Student: The target is a DUF6966 domain-containing protein from Flavobacteriaceae: MKQILQDILEILKTVGERQWIPVFENFILGMEISKSKELKKNIRMIYGGVGSFNDLVLYQNGQLCHKENTMLDELRRKLFKRITE

The starting nanobody, numbered sequentially along its chain: QVQLQESGGGLVQAGGSLRLSCKASGILARFNRVTWYRQAPGKERELVALILRSGRTATVDSVKGRFTISRDNVQNTVYLEMNNLKPEDTAVYYCNADDFLEGEEYWGQGTQVTVSS

Predicted structure:
């Protein structure tokens, strides 16, 4: 789970997605200080309706990122599987 | 299980138009996103356009203004309207639906688009 969160954070930093960077920084800190069940519950809350993490589309310099969006889609699915196991 | 079926590909002259369809065997509205990818011979698969559950769309710059993605939730179909086609648009076009609540993604088998000069 920690590696998935770190990989997501790196993508967010690479494209400059300012809204979501601190969210994932906090999840990574939570790996050190929170119970696994509590952290998984907090992560699960970002998956949802309009404006959620699942709606996130990555742009860099006003252009749609094709590699980063594809990588994020895979990581987003992997993270959800890990938090619902 | 959801199955995706692409159709509408074919051979077209440069400057022409095609409309691709991606029909789902289940309720399409539940997917967070449906994405069109394409893969030209000897190249990696690349994202072309996507549509979110909200109806928001995005397209890559190389096709912006020429390609339009849309969805019909009654017919469970996502479309890719392709106009002013160029030889570099020649590829197999794939439809992908992301069902993140199941940790699943679904792919169609692809449809060939060939643009002659």
């Amino acid at each position: 789970m920690k590696q998935i969160l770190q990989d997501i954070l790196e993508i967010l930093k690479t494209v400059g997605e300012r809204q979501w960077i601190p969210v994932f920084e906090n999840f990574i800190l939570g790996m050190e200080i929170s119970k696994s069940k509590e952290l998984k519950k907090n992560i699960r809350m970002i998956y949802g309706g309009v404006g959620s993490f699942n709606d996130l589309v990555l742009y860099q310099n006003g252009q749609l990122c094709h590699k980063e969006n594809t990588m994020l889609d895979e990581l987003r699915r992997k993270l959800f599987k890990r938090i619902t196991e | 299980q959801v199955q995706l079926q692409e159709s509408g590909g074919g051979l077209v002259q440069a400057g022409g138009s095609l409309r691709l369809s991606c029909k789902a065997s289940g309720i399409l509205a539940r997917f967070n996103r449906v994405t069109w990818y394409r893969q030209a011979p000897g190249k990696e698969r690349e994202l072309v356009a996507l549509i979110l559950r909200s109806g928001r769309t995005a397209t890559v710059d190389s096709v912006k203004g020429r390609f339009t993605i849309s969805r019909d939730n009654v017919q469970n179909t996502v479309y890719l309207e392709m106009n002013n086609l160029k030889p570099e648009d020649t590829a197999v076009y794939y439809c992908n639906a992301d069902d993140f609540l199941e940790g699943e993604e679904y792919w169609g088998q692809g449809t060939q688009v060939t643009v002659s000069s």

Tutor: All structures and effects here come from comparing computed predictions, and none is measured.

Student: Round one makes L52F/T59A in the binder's CDR2. L52 rests against target D55 and V57, while T59 grazes target L64. What happens?

Tutor: Predicted affinity decreases, and the model cannot place the variant reliably. Phenylalanine may be too bulky there, though T59A could also contribute. The starting design remains the current lead.

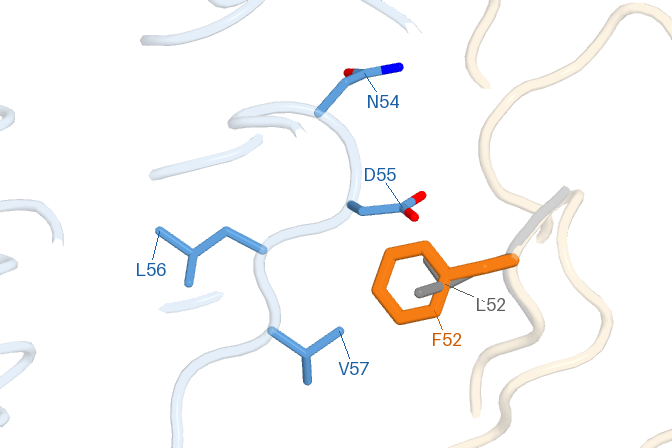
L52F overlaid on the earlier pose near target D55 and V57, with the old side chain gray, the new one orange and target residues blue. Dashes in these pictures mark polar contacts in a single prediction; the description keeps to bonds found in a majority of the models.

Student: What about N32G/L50M? N32 in CDR1 leans on target N54, and L50 in CDR2 on target V57.

Tutor: It scores below the current lead, with no dependable binding geometry. Glycine removes a contacting side chain and methionine is more flexible than leucine, so either might loosen the fit.

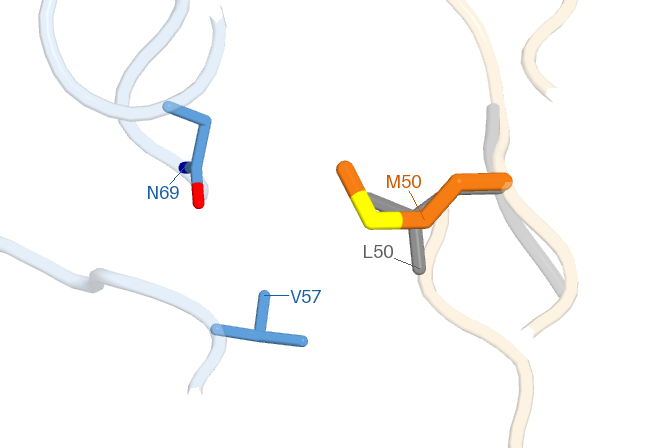
L50M beside target V57 and N69.

Student: Next is S54T/D98L. Binder S54 brushes target V50 and D55. D98, in CDR3, forms a salt bridge with target R77 but lies near the like charge of target D73.

Tutor: By the model, this is less likely to bind, and its placement is uncertain. Leucine may lack the polarity needed beside two charged residues.

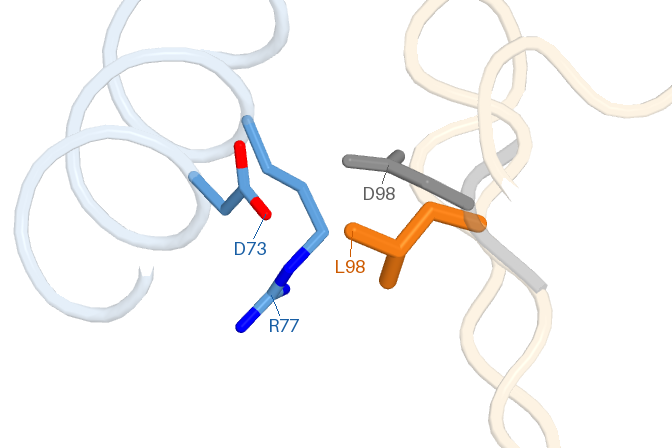
D98L beside target D73 and R77.

Student: And L101N/E104S in CDR3? L101 lies against target F80, and E104 only skims target R77 and K81.

Tutor: Predicted affinity increases, making this the current lead. N101 hydrogen-bonds to target N54 and the backbone of target Y47, while S104 hardly reaches target R77. Binder R33 loses its bond to the target's N54 backbone. The new polar contacts plausibly explain the gain, but the two substitutions share the credit.

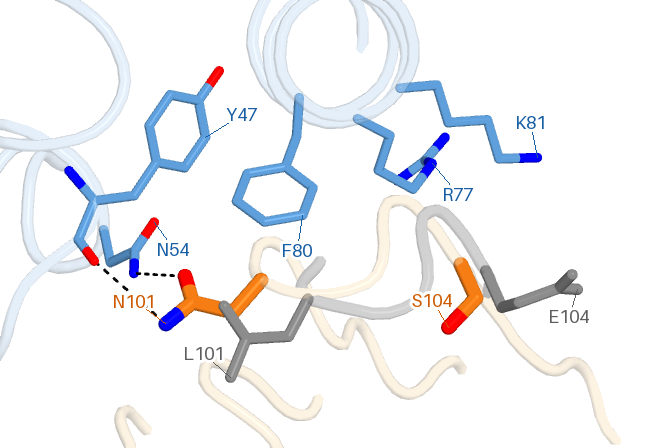
L101N/E104S with target Y47, N54, R77, F80 and K81.

Student: How does N32E/L50F fare? Those are again the residues touching target N54 and V57.

Tutor: It scores far below the current lead, and no trustworthy complex emerges. Both side chains grow, so crowding is one possibility.

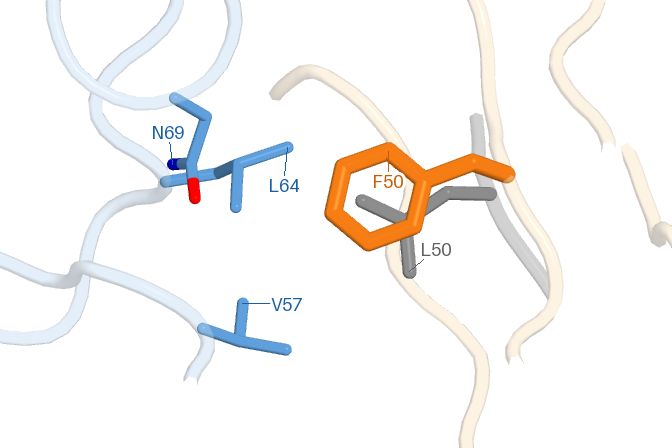
L50F near target V57, L64 and N69.

Student: Then D98E/N101H, changing the salt bridge partner of target R77 and the residue bonded to target Y47 and N54?

Tutor: Predicted affinity decreases sharply, with the docking unresolved. Glutamate keeps the charge but reaches farther, and histidine's ring may not reproduce the amide's hydrogen bonds.

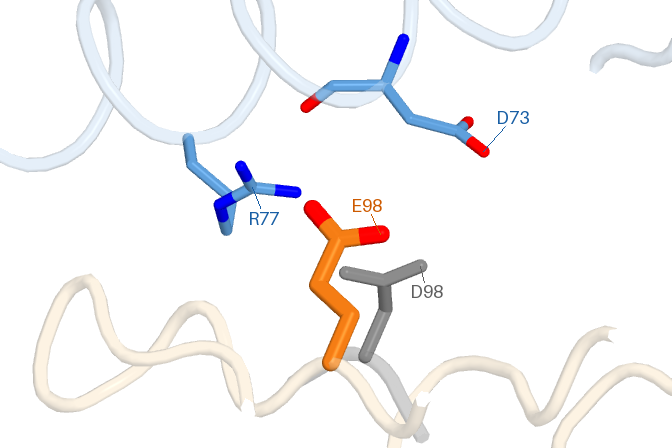
D98E beside target D73 and R77.

Student: What of N32R/E102L? N32 contacts target N54, and CDR3's E102 is at the fringe of target F80 and K81.

Tutor: The model finds it much less likely to bind and offers no reliable arrangement. Removing an acid and adding a base may be unfavorable near a patch rich in arginine and lysine.

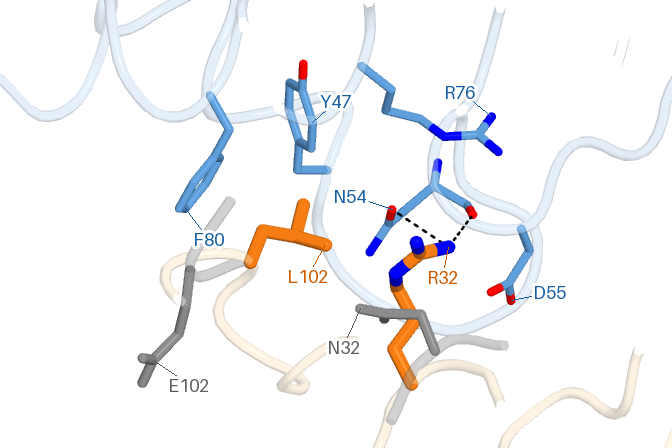
N32R/E102L with target Y47, N54, D55, R76 and F80.

Student: Now R33T/E105N. R33 in CDR1 bonds to the target's L56 backbone and pairs with target D73, despite target R76 nearby. E105 in CDR3 pairs with target R77.

Tutor: That scores far below the current lead, without a credible pose. Neither replacement can form a salt bridge, which probably matters, though I cannot say which loss costs more.

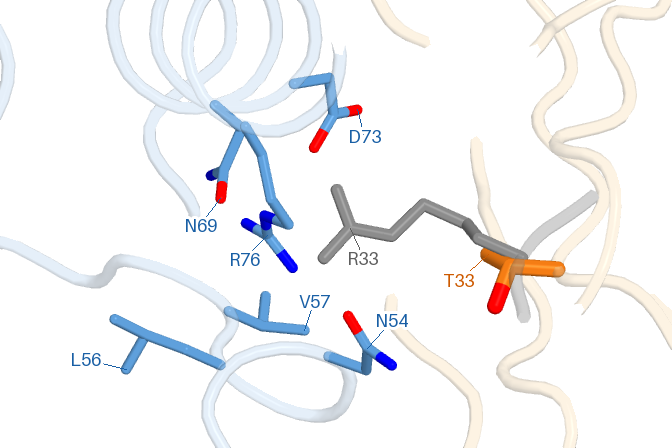
R33T overlaid on the earlier pose near target L56, D73 and R76.

Student: What does L52T do alone, replacing the leucine against target D55 and V57?

Tutor: Predicted affinity increases, and it becomes the current lead. T52 hydrogen-bonds to target D55, as does binder S54 now. Binder R56 meets target V57, and R33 regains the target's N54 backbone, although binder D61 loses its hydrogen bond to target Q63. A small hydroxyl side chain seems to suit the aspartate better than a hydrocarbon does.

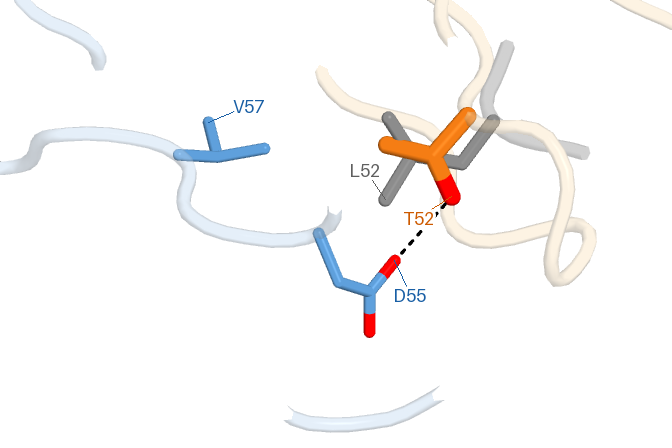
L52T beside target D55 and V57.

Student: And L50Q/G103K? L50 sits on target V57, while G103 in CDR3 lightly touches target R77, F80 and K81.

Tutor: By the model, binding is far less likely, and the orientation is unclear. Glutamine puts a polar group against valine, and lysine brings positive charge toward two basic residues. Either could be responsible.

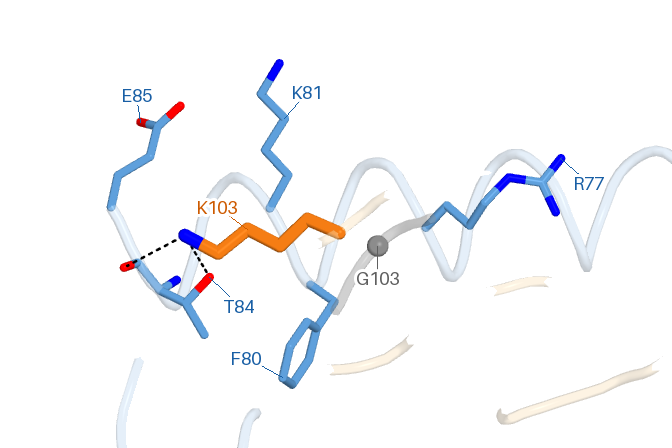
G103K near target R77, F80 and K81.

Student: What about just N32D, at the contact with target N54?

Tutor: Predicted affinity is essentially unchanged, so the current lead keeps N32. D32 retains the contact and adds a hydrogen bond to target N54, and binder S54 settles against target V50. Those additions bring no clear gain, but the similarly sized acid is tolerated.

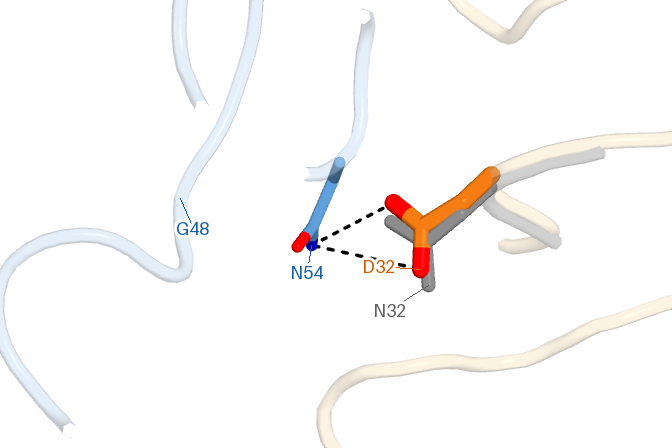
N32D near target G48 and N54.

Student: Next comes N101D/E105L. N101 bonds to target Y47 and N54 and rests on target F80. E105 has its salt bridge to target R77.

Tutor: Here predicted affinity decreases steeply. D101 loses both hydrogen bonds and only grazes target F80, while L105 touches target R77 without pairing charges. Binder F100 shifts from target D73, R76 and R77 toward F80. Aspartate cannot donate a hydrogen bond as asparagine does, and the lost polar links probably outweigh small gains elsewhere.

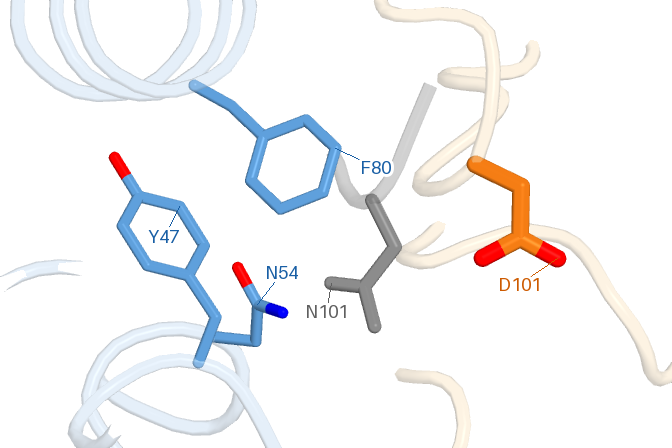
N101D with target Y47, N54 and F80.

Student: How about S54N/F100Y? Binder S54 bonds to target D55, and CDR3's F100 nestles among target Y47, N54, D73, R76 and R77.

Tutor: It scores well below the current lead, a large drop. The binder's new N54 touches target V50 and D55 without the hydrogen bond, and Y100 loses target D73 and R76. Both sites may have little room for a larger side chain.

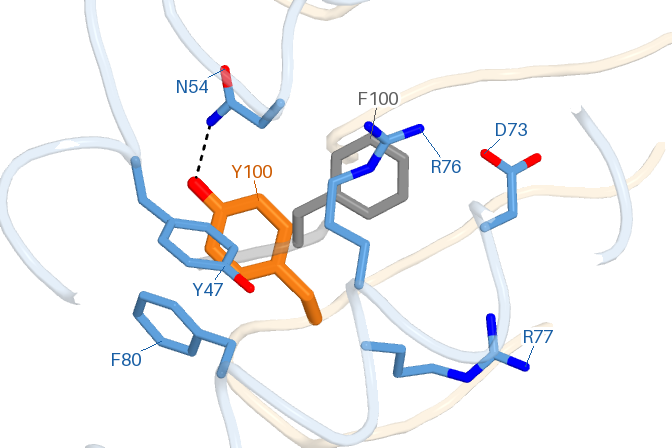
F100Y among target Y47, N54, D73, R76, R77 and F80.

Student: Then R33N/N101W? R33 holds target D73 and the target backbone at N54 and L56, while N101 engages target Y47, N54 and F80.

Tutor: The model rates it far less likely to bind and settles on no convincing complex. Asparagine lacks arginine's reach and charge, and tryptophan is probably too large to take over the amide's bonds.

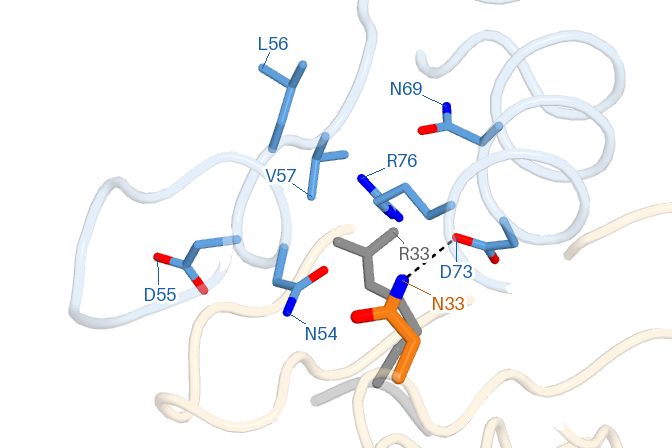
R33N near target N54, L56 and D73.

Student: What happens with L50I/D98N? L50 contacts target V57, and D98 bridges to target R77 while close to target D73.

Tutor: This scores above the current lead and replaces it. I50 reaches target V57, L64 and N69, and N98 hydrogen-bonds to target R77. Binder L47 now meets target L64, and R33 presses against target D73 but releases the N54 backbone. Isoleucine's branching may fit better, and the neutral amide may relieve repulsion from target D73. Their separate shares are unknown.

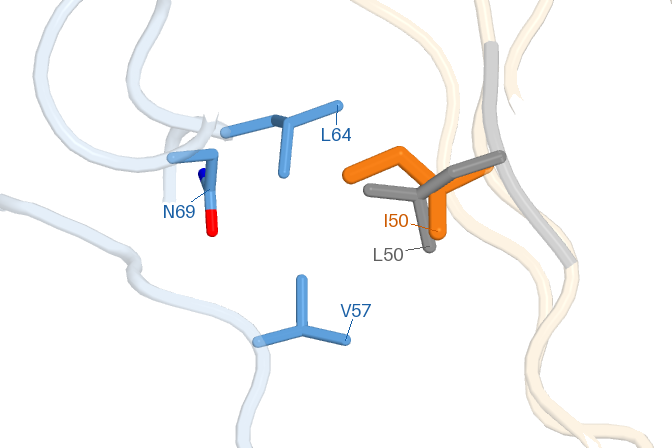
L50I with target V57, L64 and N69.

Student: And R56N/N98D? R56 in CDR2 bonds to the target's D55 backbone, and N98 to target R77.

Tutor: Predicted affinity decreases. N56 makes no lasting contact, while D98 recovers both the salt bridge to target R77 and the like-charge clash with target D73. The bridge apparently cannot offset that repulsion and the lost backbone bond together.

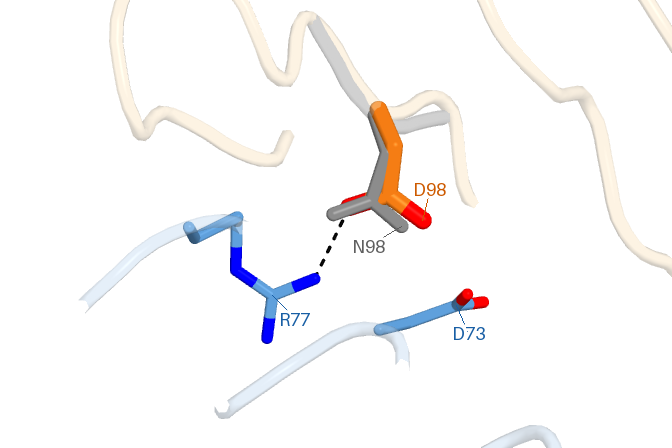
N98D beside target D73 and R77.

Student: What about E102Y/G103Y? E102 skims target F80 and K81, and G103's backbone hydrogen-bonds to target K81.

Tutor: The pair scores below the current lead. Y102 finds no consistent partner, and Y103 lies against target R77, F80 and K81 without the backbone bond. Binder R33 also trades its packing against target D73 for the N54 backbone bond. The loop may need glycine's flexibility more than extra aromatic surface.

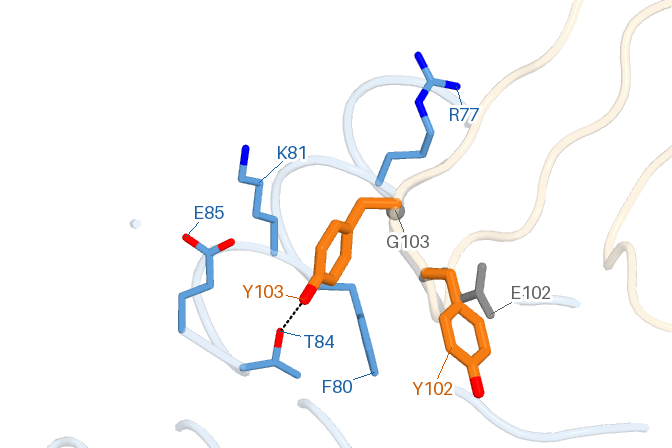
E102Y/G103Y near target R77, F80 and K81.

Student: And T57I/N101L? T57 in CDR2 just brushes target Y59, while N101 bonds to target Y47 and N54 and touches F80.

Tutor: By the model, it is less likely to bind. I57 stays peripheral, and L101 contacts target Y47 and F80 with neither hydrogen bond. Binder N32, R33 and I50 lose packing against target N54, D73 and V57, respectively, despite small gains elsewhere. This echoes round four in suggesting that asparagine suits position 101, though neither round isolates it.

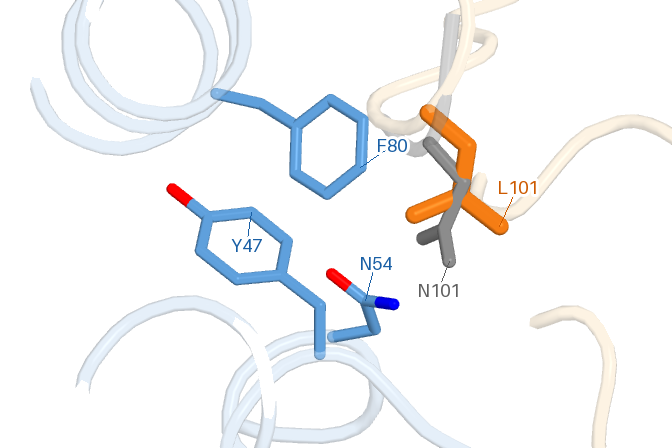
N101L with target Y47, N54 and F80.

Student: Which design comes out best overall?

Tutor: The one carrying L50I/L52T/D98N/L101N/E104S. It scores far above the start, with a confidently predicted interface: QVQLQESGGGLVQAGGSLRLSCKASGILARFNRVTWYRQAPGKERELVAIITRSGRTATVDSVKGRFTISRDNVQNTVYLEMNNLKPEDTAVYYCNANDFNEGSEYWGQGTQVTVSS

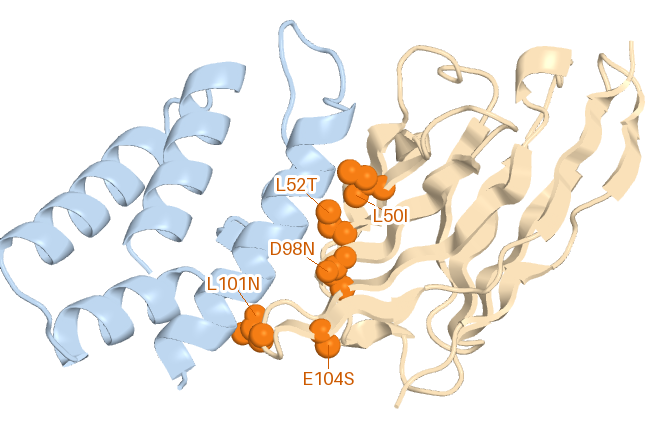
The final complex, with the target pale blue, the binder pale orange and side chains that differ from the start as orange spheres.

Student: So what does this target want from a binder?

Tutor: The predictions favor small hydroxyl side chains at binder positions 52 and 54 to engage target D55, with binder R56 holding its backbone. Threonine at 52 is the only improvement shown by a single substitution. Nearby, they favor isoleucine at 50 against target V57, L64 and N69, supported by the framework's L47, Y37 and V60 on target L64, T70 and H66, respectively.

On the target's charged helix, they favor binder R33 paired with target D73, and binder E105 with target R77, alongside a neutral amide at 98. In CDR3, phenylalanine at 100 spreads across target Y47, N54, D73, R76 and R77, asparagine at 101 bonds to target Y47 and N54, and glycine at 103 offers its backbone to target K81. Position 32 accepts asparagine or aspartate.

They disfavor giving up the salt bridges at 33 and 105, adding bulk at 50, 52 or 100 to 103, and bringing positive charge toward the target's basic patch. Those warnings rest on paired substitutions, so each is tentative.